A binder for this site has to cover exposed, greasy side chains on a helical surface while also satisfying the charged and polar groups around them. The target is a DUF2783 domain-containing protein from Cyanobacteriota, and the binder is a 125-residue nanobody, numbered sequentially along its chain. All structures and binding effects here are computed and would need confirming by experiment.

Target sequence: MTTQAQISPQTDAYYSLIDQLLQCPSGSEPELLNQHRDLLDLQFVQTLLQVAAMLAHQDQQEASQFLVFIARELAQQLKASAQAVTNAE

Starting nanobody: QVQLVESGGGLVQTGGSLRLSCAASGRTISDYVMGWFRQAPGKEREFVSSISKSGSRSFYANSVKGRFTISRDNAKNTVYLQMNSLKAEDTAVYYCAAAENNPGDPGDISGYEYWGQGTQVTVSS

Structure prediction before any mutation:
């Protein structure tokens, strides 16, 4: 067992949300993400990409693509939010 | 090598609907992630939607979520884009695209190897 992975309550929450995303009905993703807005940060984006890479190595390509796409959308949303704050100043 | 031909474009009023078709030949689409992209005059080609090889997952750009639906019919070797509640900003040439080598990001244009000629969609008030 490697000791390099950090296990924290927030990391557990990230993995729980990812598991829910993988199992939720198609089209329910926006509601699920909205219920967990406190988790939707850059660290979550990185966690999504790490899990996606693991899934790709396990030959679960479609699940991997799904998580990468969510990471892309969330990263774009975080960038847009940062730009809106800048423009309001 | 797969060949893709789009059809179903045209002129439609705001609020209207169109269904685009992408007929594939040479190879079965079951081996590809299939996508739709669009290019408005003076803009870069942008992602609209894609569907996984199995059809189990569909992906949509935020600007079209809830209005557009991608589907595939492997028996007819055809992909569809149902476009509802059309807006002026949906005016563009729509391109069908295919990715054989499972793109890591289904929204990334660089992952798509095969392209159709495009079909024009024009939304007027």
């Amino acid at each position: 067992m490697t000791t390099q992975a950090q296990i924290s309550p927030q990391t557990d929450a990230y993995y729980s949300l990812i598991d829910q995303l993988l199992q939720c009905p198609s089209g329910s993703e926006p509601e699920l993400l909205n219920q967990h807005r406190d988790l939707l940060d850059l660290q979550f984006v990185q966690t999504l990409l790490q899990v996606a890479a693991m899934l790709a190595h396990q030959d679960q390509q479609e699940a991997s693509q799904f998580l990468v796409f969510i990471a892309r959308e969330l990263a774009q949303q975080l960038k847009a939010s940062a730009q809106a704050v800048t423009n309001a100043e | 090598q797969v060949q893709l031909v789009e059809s179903g474009g045209g002129l439609v009023q705001t609020g209207g609907s169109l269904r685009l078709s992408c007929a594939a030949s040479g190879r079965t689409i079951s081996d590809y992630v299939m996508g739709w992209f669009r290019q408005a005059p003076g803009k870069e080609r942008e992602f609209v939607s894609s569907i996984s090889k199995s059809g189990s997952r569909s992906f949509y750009a935020n600007s079209v979520k809830g209005r557009f639906t991608i589907s595939r019919d492997n028996a007819k070797n055809t992909v569809y884009l149902q476009m509802n509640s059309l807006k002026a900003e949906d005016t563009a040439v729509y391109y069908c695209a295919a990715a054989e080598n499972n793109p890591g990001d289904p929204g990334d244009i660089s992952g798509y190897e095969y392209w159709g000629q495009g079909t024009q969609v024009t939304v007027s008030s």

In the starting model, the nanobody's CDR2 loop placed serines around target Glu62, while CDR3 lay along target Gln65, Val68, Phe69 and Arg72. Each step edited the best design so far, called the parent sequence.

## Step 1: Positions 54, 57 and 106

Ser54Asp/Arg57Tyr/Pro106Val was a large loss for predicted binding, leaving no reliable pose. In the parent sequence, Ser54 hydrogen-bonded to target Glu62, Arg57 to the backbone of target Leu22, and Pro106 rested on target Gln65 and Phe69. Aspartate beside glutamate invites repulsion, though any of the edits could have contributed.

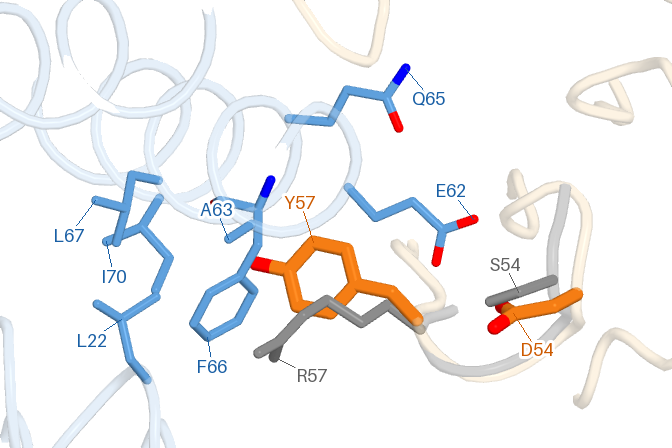
Arg57Tyr and Ser54Asp overlaid on the earlier pose near target Leu22, Glu62 and Phe66, with old side chains gray, new ones orange and target residues blue. Throughout, dashed lines are the polar contacts of just the one model drawn; some don't hold up in repeat predictions, and the text doesn't count them.

## Step 2: Along CDR2

Computationally, the binder carrying Ser54Asp/Ser56Thr/Phe59Tyr bound far less favorably than the parent sequence. It could not be placed with confidence. Both serines had hydrogen-bonded to target Glu62, and Phe59 had covered target Gln65, Phe66 and Phe69. The aspartate was again suspect, as was a hydroxyl added to an aromatic contact.

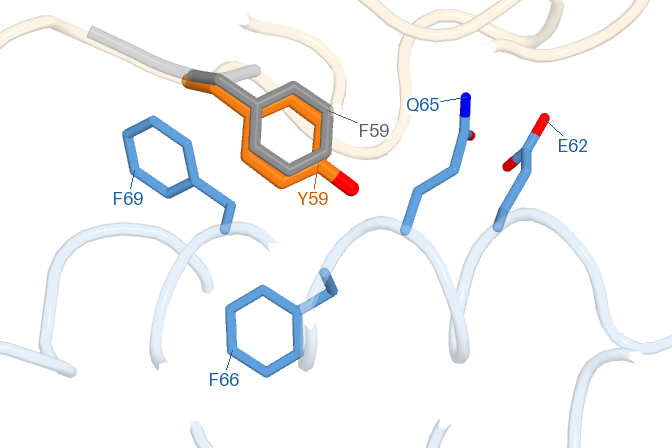
Phe59Tyr beside target Gln65, Phe66 and Phe69.

## Step 3: Aromatics in CDR2, lysine in CDR3

The Lys53Phe/Arg57Trp/Pro103Lys variant was predicted to perform far worse than the parent sequence, with no convincing pose. Lys53 had only grazed target Glu62, while Pro103's backbone hydrogen-bonded to target Gln65. Tryptophan might cover target Phe66 as Arg57 had, but lacks arginine's flexible reach and charge.

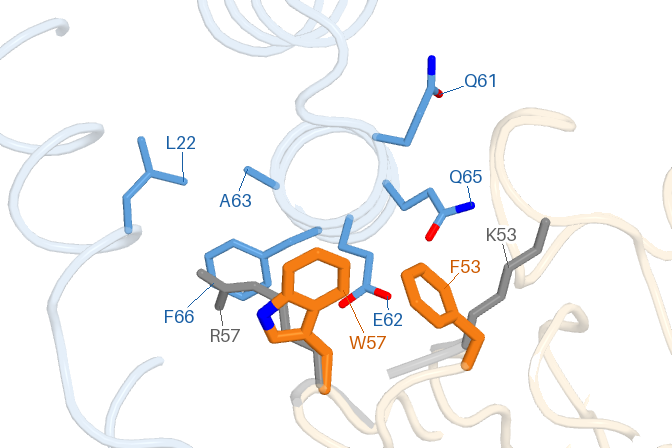
Arg57Trp and Lys53Phe overlaid on the earlier pose near target Leu22, Glu62 and Phe66.

## Step 4: Positions 52, 57 and 102

Ser52Ile/Arg57Lys/Asn102Phe brought a large drop in predicted binding. No dependable complex emerged. Ser52 had hydrogen-bonded to target Glu62, and CDR3's Asn102 had touched target Gln61 and hydrogen-bonded to Gln65. Neither replacement side chain can make such bonds, but their effects could not be separated from the lysine's.

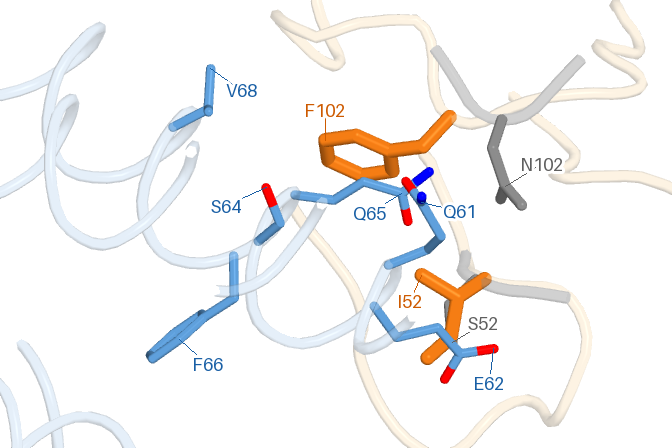
Asn102Phe and Ser52Ile overlaid on the earlier pose near target Gln61, Glu62 and Gln65.

## Step 5: CDR1 and CDR2

In the model, Val33Leu/Ser52Ile/Arg57Lys bound less favorably than the parent sequence. Leu33, in CDR1, lost valine's faint contact with target Gln65, and Ile52 lay against target Glu62 without serine's hydrogen bond. Lys57 stayed on target Phe66 and formed a salt bridge with Glu29, but gave up the bond to Leu22's backbone. The new charge pair apparently did not offset the other changes.

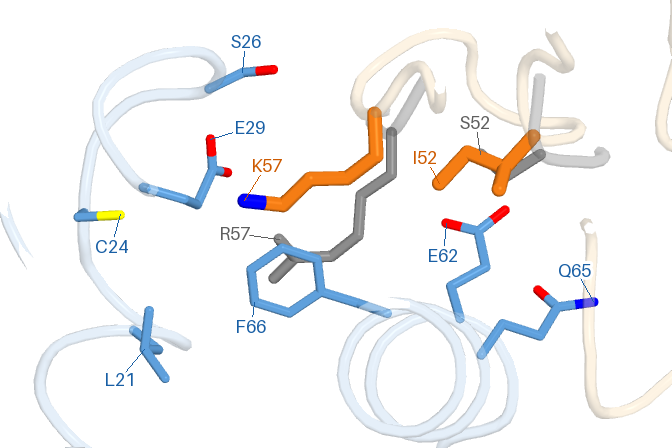
Arg57Lys and Ser52Ile near target Glu29, Glu62 and Phe66.

## Step 6: Valine 33 and the CDR3 aspartates

The Val33Ser/Asp105Glu/Asp108Tyr variant was computed to perform worse than the parent sequence. The nanobody adopted a different pose, with Ser33 hydrogen-bonding to target Gln23 and Tyr108 against target Asp19. Asp105 had lain on target Val68 and paired with Arg72, whereas Glu105 found no stable partner. Keeping the charge did not preserve that contact in this combination.

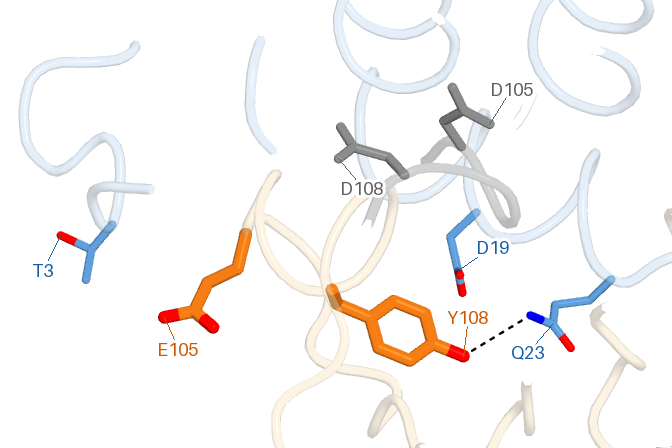
Asp105Glu and Asp108Tyr, with the old binder overlaid on the new pose, near target Thr3, Asp19 and Gln23.

## Step 7: Positions 59, 107 and 108

Phe59Tyr/Gly107Arg/Asp108Glu was a large loss for predicted engagement, and its pose was uncertain. Binder Gly107 and Asp108 had both brushed target Arg72. An arginine at 107 may have crowded and repelled that residue, though the tyrosine also altered the contact with the target's phenylalanines.

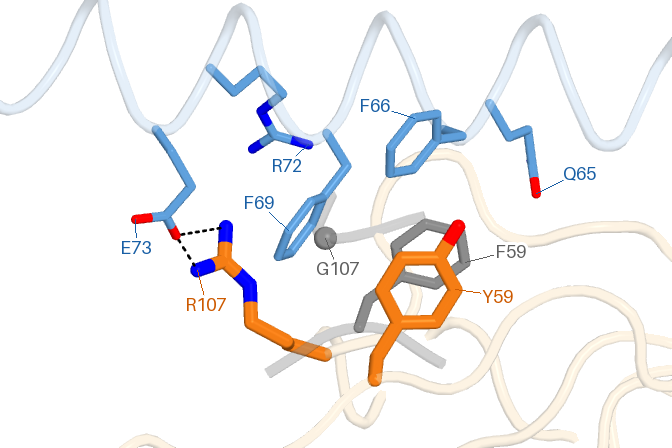
Phe59Tyr and Gly107Arg near target Phe66, Phe69 and Arg72.

## Step 8: Positions 52, 59 and 105

Computationally, Ser52Glu/Phe59Tyr/Asp105Leu bound far less favorably than the parent sequence. No trustworthy pose remained. Besides repeating the tyrosine, it put a negative charge where Ser52 had bonded to target Glu62 and removed the one that paired with target Arg72. Either electrostatic change could have hurt.

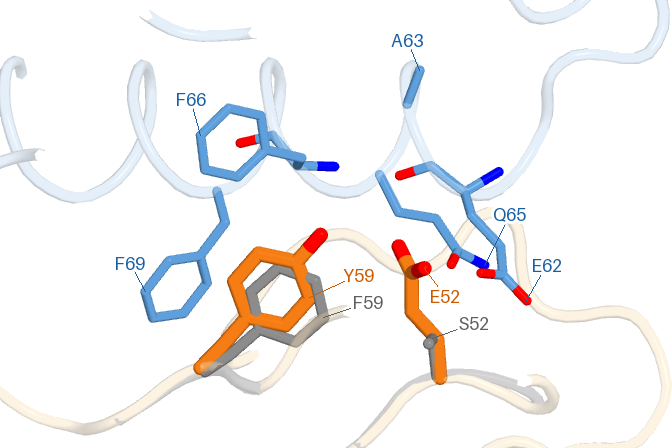
Phe59Tyr and Ser52Glu overlaid on the earlier pose near target Glu62, Phe66 and Phe69.

## Step 9: Glycine 104

The Gly104Thr variant was predicted to perform better than the parent sequence and was carried forward. Both residues only skimmed target Gln65 and Val68, so the contacts did not explain the gain. Threonine restricts a backbone more than glycine and may have steadied CDR3.

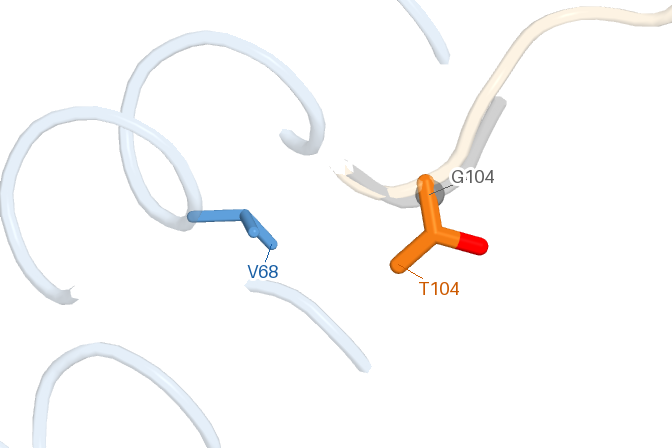
Gly104Thr beside target Val68.

## Step 10: Positions 52, 106 and 107

Ser52Arg/Pro106Asp/Gly107Ser caused a large fall in predicted binding, with no credible pose. Arginine complements the charge of target Glu62 but may have been too long for Ser52's place. Aspartate brought charge to Pro106's contact with target Phe69, and serine may have disturbed the backbone hydrogen bond that Gly107 now made to target Arg72.

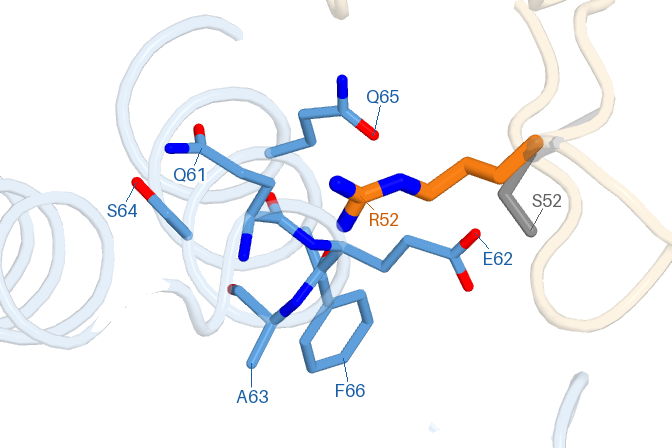
Ser52Arg overlaid on the earlier pose near target Glu62, Gln65 and Phe66.

## Step 11: Aspartate 105

In the model, the binder carrying Asp105Ser bound far less favorably than the parent sequence. This edit alone left the pose unresolved. Serine is shorter and neutral, unable to reproduce the salt bridge with target Arg72 and offering less surface to Val68. Asp105 therefore appeared to be an anchor.

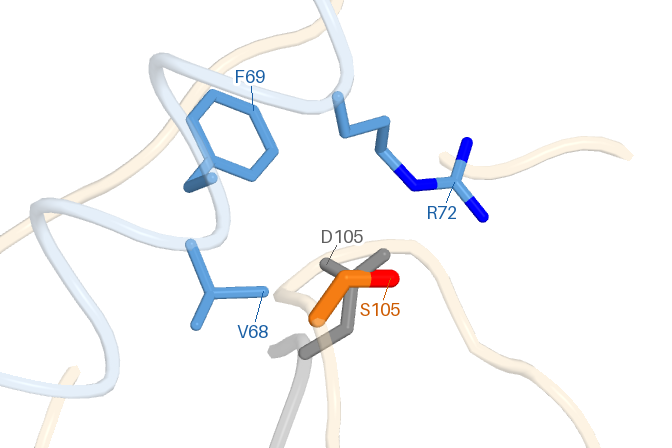
Asp105Ser overlaid on the earlier pose near target Val68, Phe69 and Arg72.

## Step 12: Aliphatic residues in each loop

The Val33Ile/Ser52Leu/Pro106Ile variant was computed to outperform the parent sequence and replaced it. Ile33 still only grazed target Gln65, Leu52 rested on target Glu62 without serine's hydrogen bond, and Ile106 kept proline's contacts with target Gln65 and Phe69.

Elsewhere, binder Asn102 lost its bond to Gln65, while binder Arg57 gained a salt bridge with target Glu29 and hydrogen bonds to the backbone of Leu21 and Cys24. The edits may together have seated CDR2 better, though none could be credited individually.

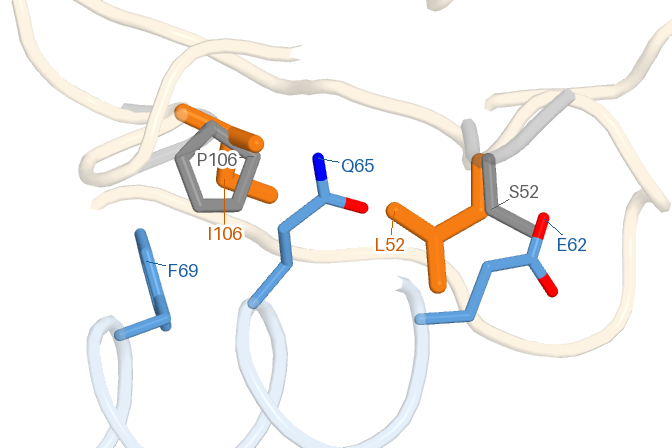
Pro106Ile and Ser52Leu near target Glu62, Gln65 and Phe69.

## Step 13: Small side chains

Ser54Thr/Asn102Gly/Thr104Ser was a loss for predicted binding. Thr54 kept serine's hydrogen bonds to target Glu62 and added packing, position 102 remained marginal, and binder Asn101 gained a backbone bond to target Gln61. However, Thr104 had by now settled against target Val68, which Ser104 hardly reached. The missing methyl group, or a looser loop with Gly102, could explain the decline.

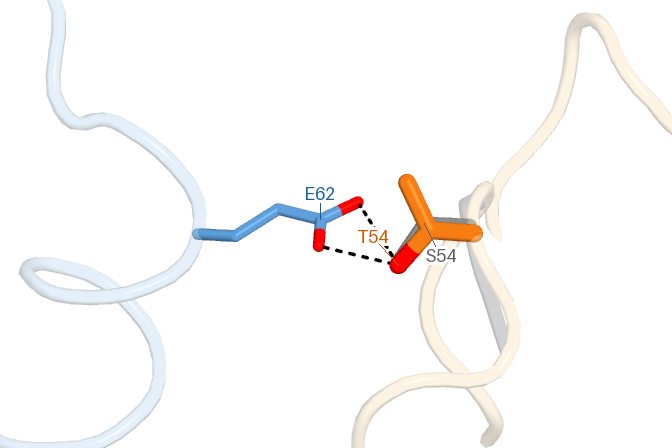
Ser54Thr beside target Glu62.

## Step 14: Arginine 57

Computationally, Arg57Lys bound less favorably than the parent sequence. Lysine kept the salt bridge with target Glu29 and the contact with Phe66, but lost the hydrogen bonds to the backbone of Leu21, Leu22 and Cys24. Binder Lys53 also lost its backbone bond to target Glu62. With charge unchanged, this pointed to arginine's broad guanidinium group, which can bridge several carbonyls.

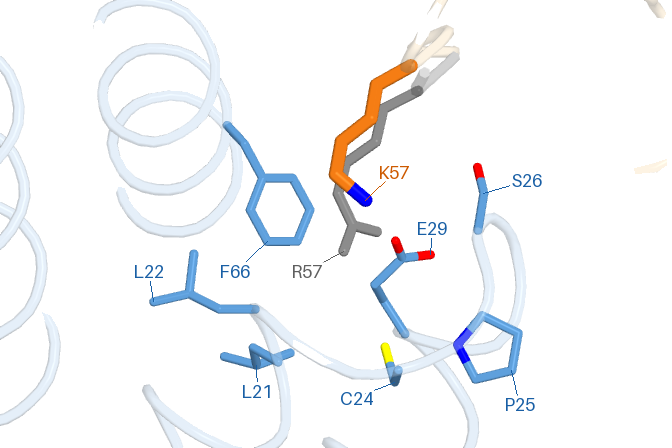
Arg57Lys near target Leu21, Leu22, Cys24, Glu29 and Phe66.

## Step 15: Positions 57, 58 and 102

The Arg57Lys/Ser58Ala/Asn102Trp variant was predicted to perform far worse than the parent sequence and had no reliable pose. Ser58 had been only loosely near target Ser26, and Asn102 near target Gln61 and Gln65. Tryptophan's bulk may have compounded the known cost of the lysine.

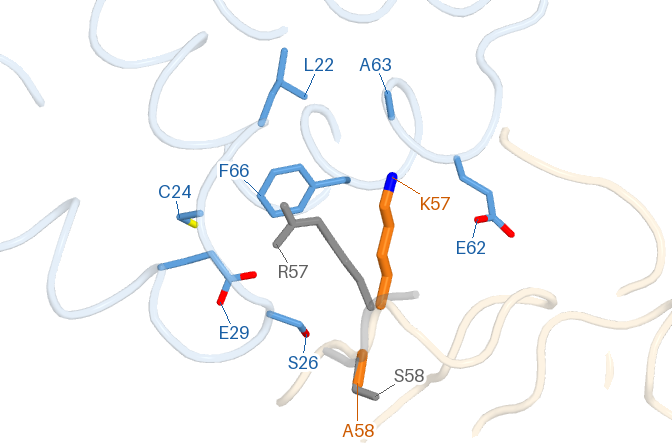
Arg57Lys and Ser58Ala overlaid on the earlier pose near target Cys24, Ser26, Glu29 and Phe66.

## Step 16: Aromatics in CDR3

Asp105Tyr/Gly107Trp/Asp108Tyr was a large loss for predicted engagement. The nanobody could not be confidently positioned. Aromatic rings can stack on arginine, but these removed Asp105's salt bridge with target Arg72 and added bulk where Gly107's backbone had bonded to it.

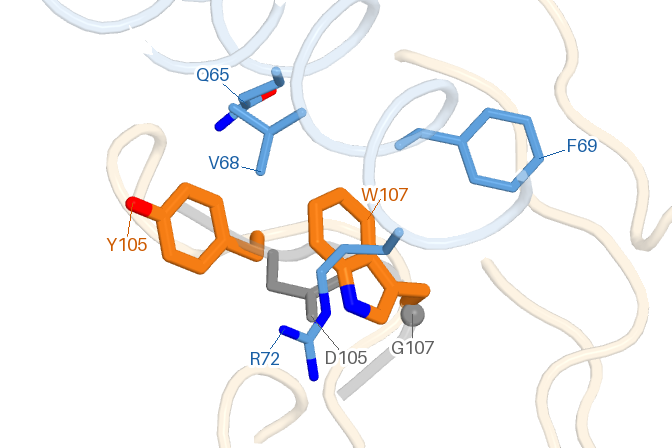
Gly107Trp and Asp105Tyr near target Val68, Phe69 and Arg72.

## Step 17: Prolines and glycine in CDR3

In the model, Pro103Thr/Ile106Pro/Gly107Ala bound more favorably than the parent sequence and was kept. Thr103 preserved the backbone bond to target Gln65. The restored Pro106 touched Gln65 but lacked isoleucine's contact with target Phe69, while Ala107 packed against Phe69 and Arg72 in place of glycine's backbone bond.

Binder Leu52 also gained packing on Gln65, and binder Asn101 a backbone bond to it. The loop plausibly fitted more closely as a whole, with no single edit shown to be responsible.

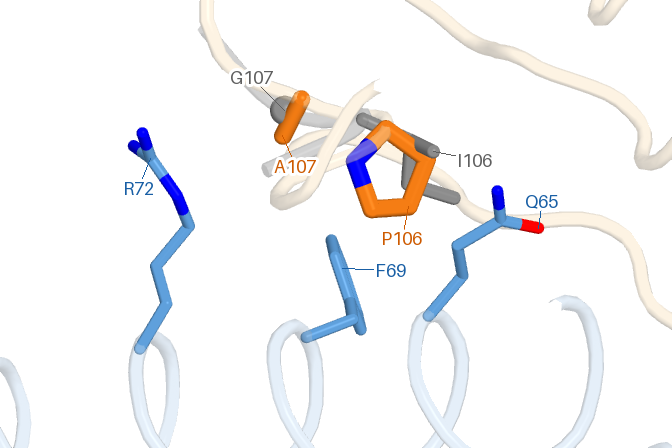
Ile106Pro and Gly107Ala near target Gln65, Phe69 and Arg72.

## Step 18: Positions 53, 57 and 108

The Lys53Ile/Arg57Lys/Asp108Pro variant was computed to perform far worse than the parent sequence, without a dependable pose. It again removed the arginine that gripped the target backbone. Isoleucine may also have shifted Lys53's backbone bond to target Glu62, and proline at 108, on the fringe of target Arg72, may have strained CDR3.

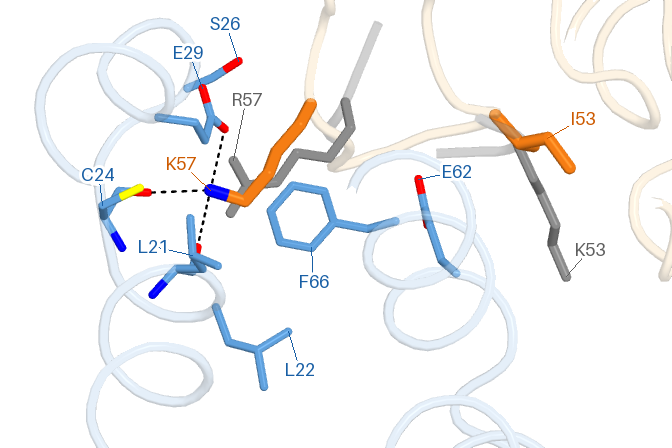
Arg57Lys and Lys53Ile near target Cys24, Glu29, Glu62 and Phe66.

## What the target wants

The best design came from step 17. It carried Val33Ile/Ser52Leu/Pro103Thr/Gly104Thr/Gly107Ala, had a confidently modelled interface, and was predicted to bind far better than the start.

Final nanobody: QVQLVESGGGLVQTGGSLRLSCAASGRTISDYIMGWFRQAPGKEREFVSSILKSGSRSFYANSVKGRFTISRDNAKNTVYLQMNSLKAEDTAVYYCAAAENNTTDPADISGYEYWGQGTQVTVSS

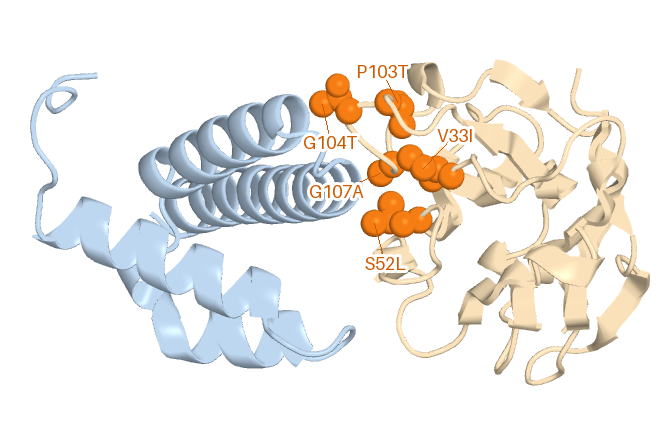
The final complex, with the target pale blue, the binder pale orange and side chains that differ from the start as orange spheres.

The predictions favor keeping two charged anchors on the binder, each supported by a single edit. Arg57 engages target Glu29, Phe66 and nearby backbone, and Asp105 engages target Arg72 and Val68. Even lysine fell short at 57, and no design replacing Asp105 improved.

Around them, the favored design offers target Glu62 small hydroxyl side chains at 54 and 56, with leucine alongside at 52. Binder Phe47 and Phe59 cover the target's aromatic patch, and framework Lys65 pairs with target Glu73. In CDR3, the backbone at 101 and 103 bonds to target Gln65, while compact Thr104, Pro106 and Ala107 fit against the helix.

The predictions discourage acids near target Glu62, charged residues at 52, tyrosine at 59 and bulky residues at 102 or 107, although these were only tried alongside other edits. They favor modest additions of nonpolar surface that leave both anchors intact.